Fitting a helical minibinder to NusG

How does a small helical protein grip a surface that mixes charged side chains, greasy patches and exposed backbone? Each asks for different chemistry, and any polar group the binder covers gives up its contact with water. That is the problem posed by this site on NusG, a transcription termination/antitermination protein from Coriobacteriia.

Target sequence: MWYVAQVQAGRESSTLEMCRRLVPPSVMEDCFMPEYEVMWKIRGEWRLVKRLLFPGYLFFVADDPEALHRELSKVPLPIRLLGNEENSFFPLTGKERDWFLSFMDGSHTVRMSEGVITGDKITVTRGPLMGFEGDIRKIDRHKRRAYLDVSLFGRTVPASVGLEIVRKSA

Starting minibinder, 73 residues: NQPALEIKIIYTAHSLVVFLIQQAPAMGPEEKARIRAEGMAQLRDNFPDATPAEKKLVDEVGYEFADDVLAEQ

All structures and outcomes here are computed predictions, untested by experiment. Each variant adds one mutation to the best design so far, initially the starting binder, and is compared with it.

Problem: With Y11R, is binding to the target tightened or loosened?

Solution: Loosened, by the look of the prediction. On the binder's first helix, Y11 lies against target M33, E35, K50, R51 and L52 and hydrogen bonds to E35. With arginine, the binder cannot be placed confidently. The aromatic ring probably supplies packing that a flexible, charged chain cannot.

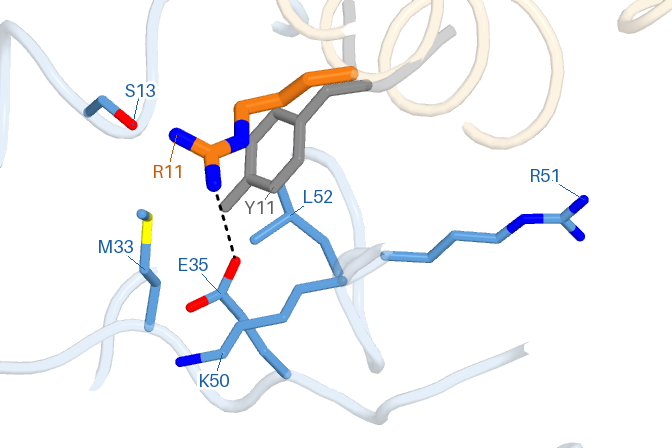
Y11R near target E35, R51 and L52, with the old side chain gray, the new one orange and target residues blue. Each close-up shows one of several predicted models, with close polar atoms joined by dashes; the text counts only contacts that most of the models share.

Problem: Does the H14E variant outperform the best design so far?

Solution: No, it is predicted to underperform. H14, also on the first helix, rests against target R51, L52 and P55. Glutamate might seem a partner for that arginine, but no reliable complex emerges, perhaps because the ring's packing is lost.

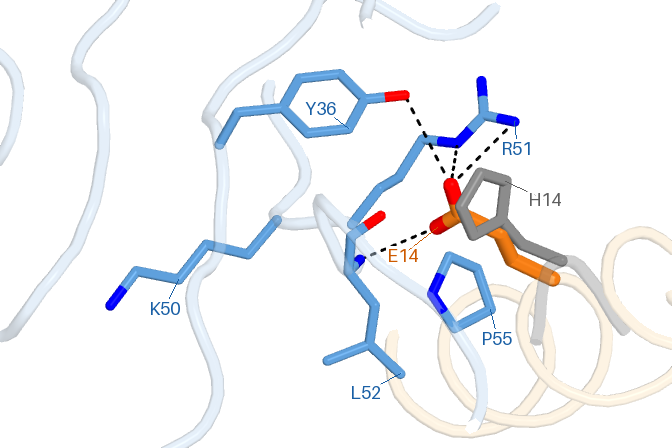
H14E beside target R51, L52 and P55.

Problem: Is D45Q a neutral change as far as binding goes?

Solution: Yes, neutral in the prediction, so D45 stays. This second-helix aspartate only grazes target R11, and glutamine makes no lasting contact. Binder H14 also slips away from target P55, at no apparent cost.

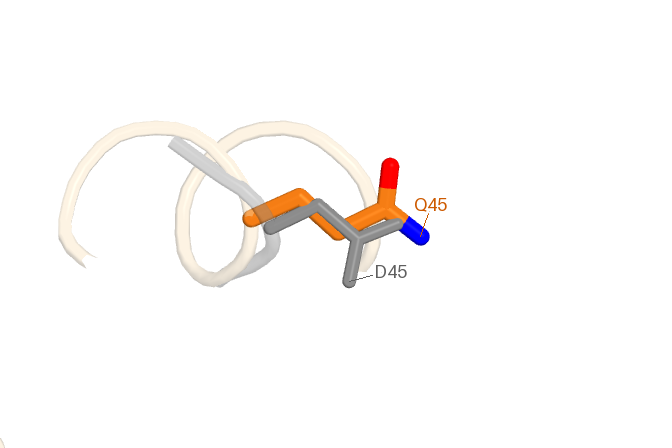
D45Q, with no target residue close enough to draw.

Problem: Is the S15I variant a stronger or weaker binder than the best design so far?

Solution: Far weaker, as modelled. From the first helix, S15 hydrogen bonds to target E12 and the backbone of target G10. Isoleucine leaves the binding arrangement uncertain, plausibly because it adds bulk and has no hydroxyl for those partners.

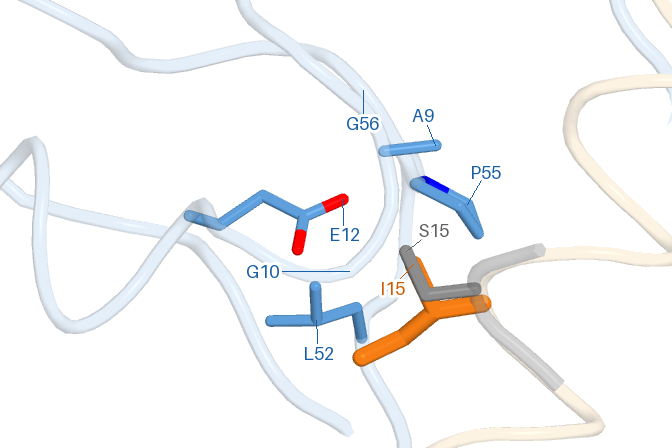
S15I near target G10, E12 and P55.

Problem: Does Q23N tighten or loosen binding?

Solution: Seemingly neither, according to the prediction, and Q23 remains. Neither amide keeps hold of the target from this first-helix position, so shortening the side chain has little to disturb.

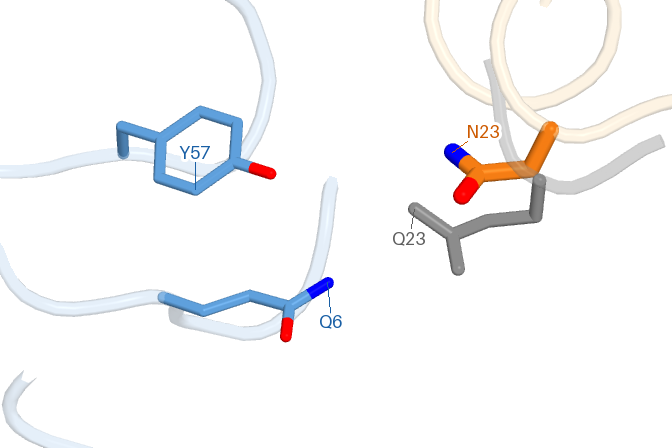
Q23N with target Q6 and Y57.

Problem: Is it fair to say that Y11E outperforms the best design so far?

Solution: No, its computed binding is weaker. Tyrosine's packing and hydrogen bond to target E35 give way to a complex with no dependable geometry. Both charges fare poorly here, which suggests that the loss of tyrosine itself is what matters.

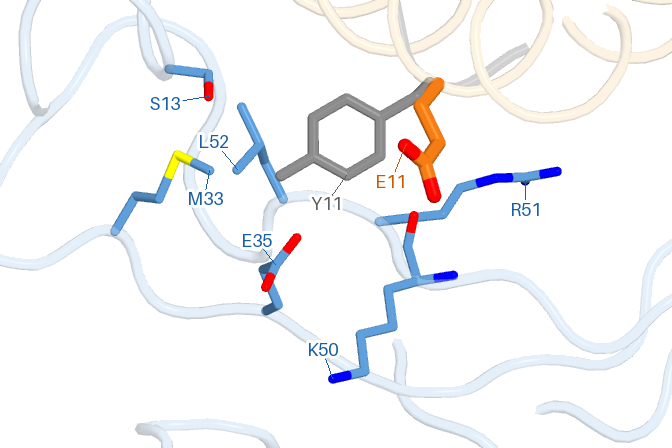
Y11E among target M33, E35, K50 and R51.

Problem: Is D68E neutral for binding?

Solution: No, it is predicted to be beneficial, and it is carried forward. On the third helix, D68 touches target W40 and forms a salt bridge with target K143. The longer glutamate keeps the W40 contact but drops the bridge, while binder H14 loses target P55. These contacts do not explain the gain.

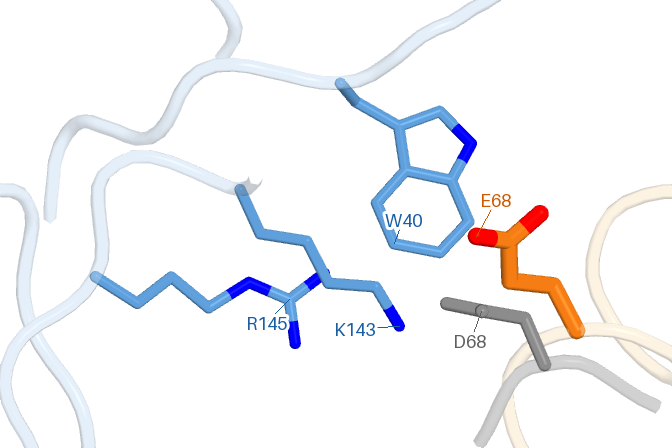
D68E beside target W40, K143 and R145.

Problem: Does N46D make a stronger or weaker binder than the design carrying D68E?

Solution: Much weaker, the prediction says. N46, on the second helix, brushes target G10 and R11, whereas aspartate forms a salt bridge with R11. Binder Y11, H14 and E68 gain contacts too, though binder F19 loses target P55. Taking a charged group out of water here may cost more than the bridge repays.

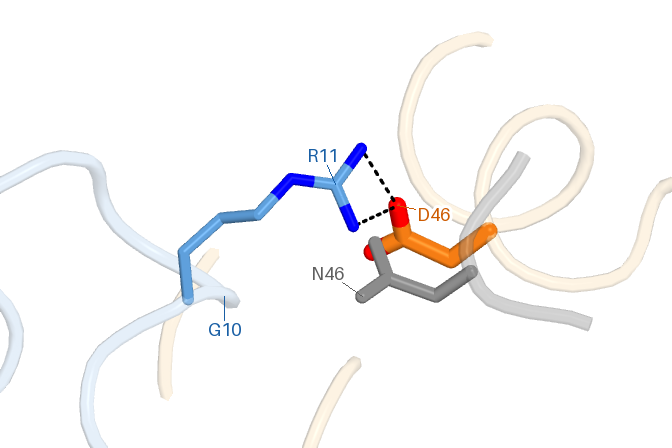
N46D next to target G10 and R11.

Problem: With S15G, does the binder's grip tighten or loosen?

Solution: The predicted grip loosens sharply. Glycine cannot make serine's side-chain hydrogen bonds to target G10 and E12, and no convincing complex forms. Since both larger and smaller replacements suffer, the missing hydroxyl is the likely common cause, although glycine may also destabilize the helix.

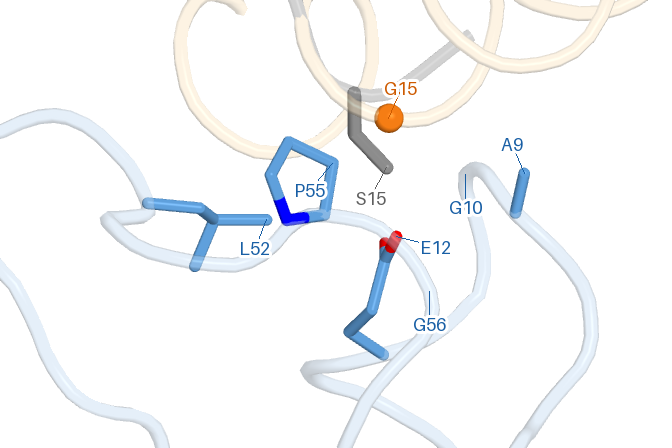
S15G near target A9, G10 and E12.

Problem: Does L16M beat the best design so far at binding?

Solution: No, it falls short in the prediction. Like leucine, methionine reaches from the first helix to target A9 and G10, and binder H14 even gains a hydrogen bond to the backbone of target L52. The contacts reveal no clear penalty, though methionine's flexible chain may cost more to hold still.

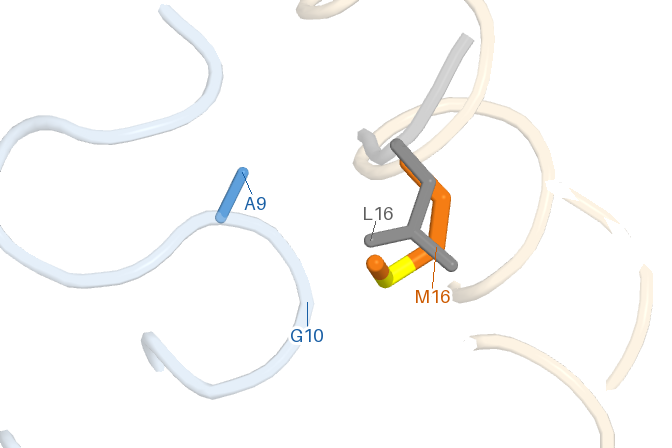
L16M beside target A9 and G10.

Problem: Is H14Q a neutral mutation?

Solution: No, it is computed to be detrimental. In the best design so far, H14 touches target R51. Glutamine keeps that contact, adds target L52 and hydrogen bonds to its backbone. Elsewhere, binder Y11 gains target M33 and binder E6 loses its packing against target R43. Together with H14E, this hints that a flat ring suits the position better than a flexible polar chain.

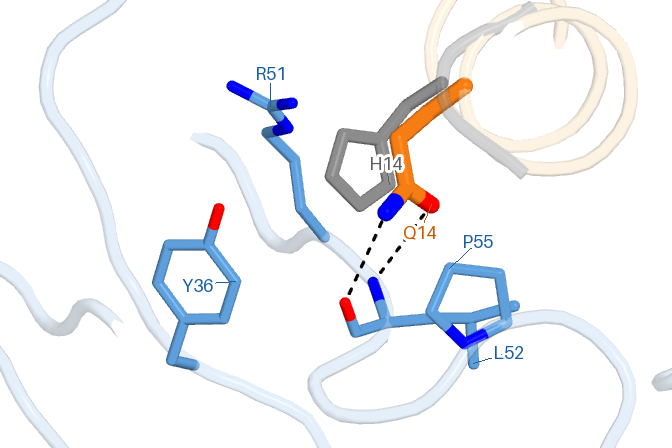
H14Q with target Y36, R51, L52 and P55.

Problem: Is the E60D variant a stronger or weaker binder?

Solution: Neither, with predicted binding about on par, so E60 stays. Both acids reach from the third helix to form a salt bridge with target R43. Arginine's long side chain can presumably accommodate either length.

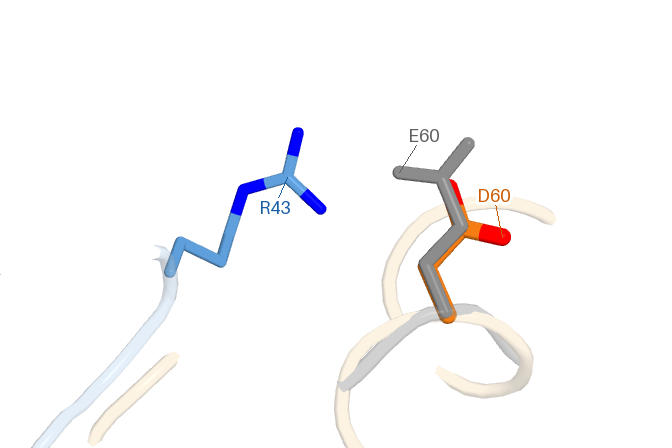
E60D beside target R43.

Problem: With L16I, is binding tightened or loosened?

Solution: Tightened, going by the prediction, and L16I joins D68E in the best design so far. Leucine contacts target A9 and G10, while isoleucine touches only G10. Considering the methionine result, a compact, less flexible side chain may sit better against this target loop, where glycine leaves the backbone exposed.

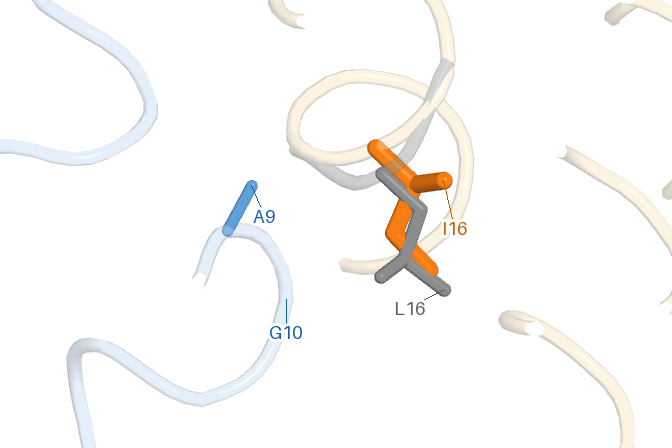
L16I next to target A9 and G10.

Problem: Can the F65W variant be said to outperform this updated design?

Solution: No, it is predicted to underperform badly. Both aromatic side chains lean on target W40 from the third helix, but with tryptophan, binder L57 loses contact with target R43. The larger ring may nudge the helix out of position.

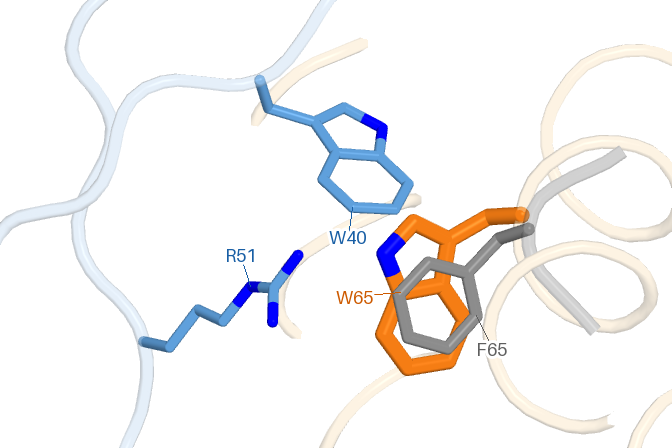
F65W beside target W40 and R51.

Problem: Does N46Y leave binding unchanged?

Solution: No, the predicted loss is large. Where asparagine only skims target G10 and R11, tyrosine presses against them and hydrogen bonds to the backbone of target A9. Binder F65 also gains target R51. These additions do not account for the loss, but alongside N46D, the result suggests a position that tolerates neither negative charge nor bulk.

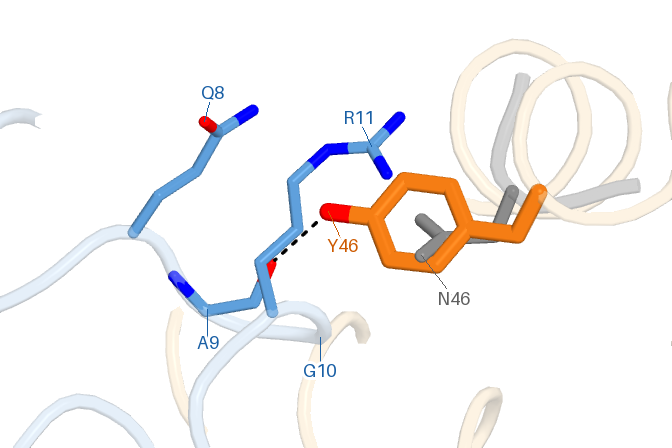
N46Y near target Q8, A9, G10 and R11.

Problem: Is the I10A variant stronger or weaker than the best design so far?

Solution: Stronger, as modelled, and the mutation is kept. Alanine on the first helix still touches target W40 and I42, as isoleucine does. Binder I7 gains target R47 and V49 and binder H14 gains W40, while binder E6 loses I42 and binder E68 loses W40. A smaller side chain may let the helix settle more comfortably against the target strands.

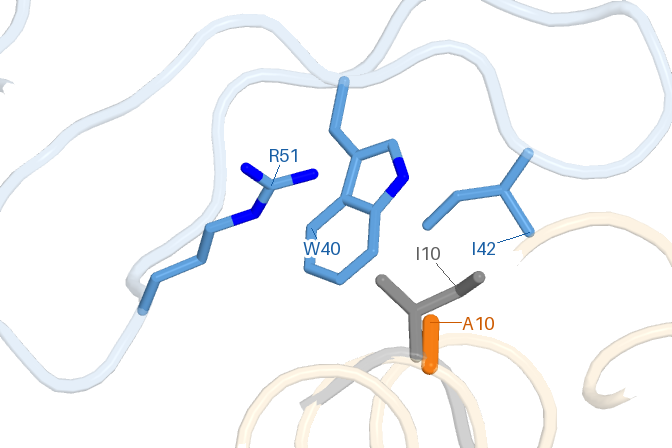
I10A with target W40, I42 and R51.

Problem: Does E6D tighten or loosen binding?

Solution: Apparently neither in the prediction, so E6 is retained. This first-helix glutamate lies against target R43 and forms salt bridges with it and target R47. Aspartate keeps the R47 bridge and trades R43 for packing against target I42, which may roughly balance out.

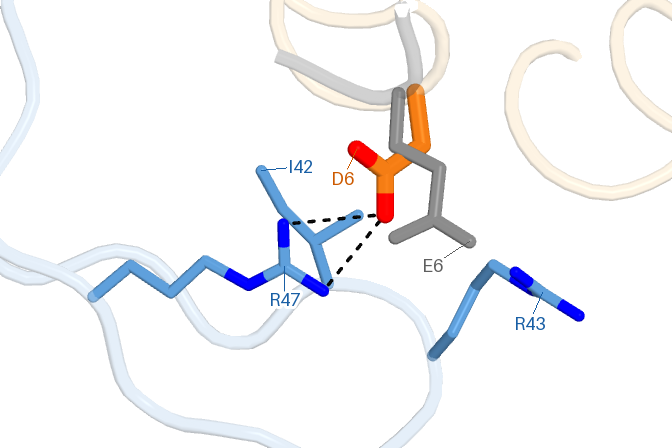
E6D near target I42, R43 and R47.

The best design overall carries I10A, L16I and D68E. It is predicted to bind far better than the starting design, with a confidently modelled interface.

Final sequence: NQPALEIKIAYTAHSIVVFLIQQAPAMGPEEKARIRAEGMAQLRDNFPDATPAEKKLVDEVGYEFADEVLAEQ

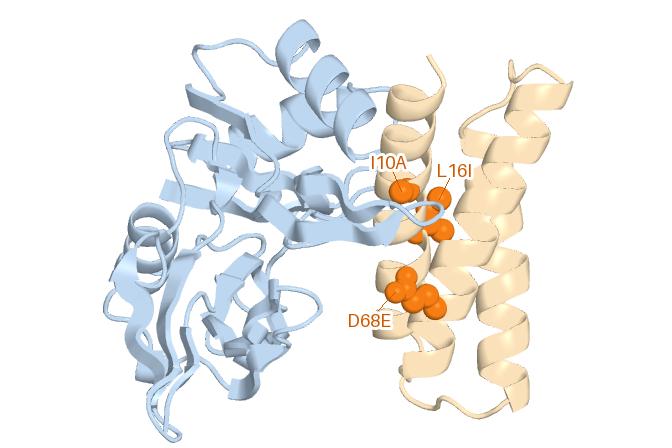
The final complex, with the target pale blue, the binder pale orange and the side chains changed by I10A, L16I and D68E as orange spheres.

What does this target want from a binder? The predictions favor an interface built around the first helix, with tyrosine at binder position 11 to pack and hydrogen bond to target E35, histidine at 14 against target R51, and serine at 15 to meet target G10 and E12. They prefer a small alanine at 10 beside target W40 and I42, and isoleucine at 16 over target G10. Binder V18 and F19 cover target P55, though no variant tests them.

Around that core, the predictions favor asparagine at binder position 46, phenylalanine at 65 against target W40, and glutamate at 68. Acids at 6 and 60 pair with target R43 and R47, and either length appears acceptable. The mutations to avoid are those that put charge at 11, swap the ring at 14 for a flexible polar chain, remove the hydroxyl at 15, place methionine at 16, bring an acid or a large ring to 46, or enlarge the ring at 65, even when they add contacts.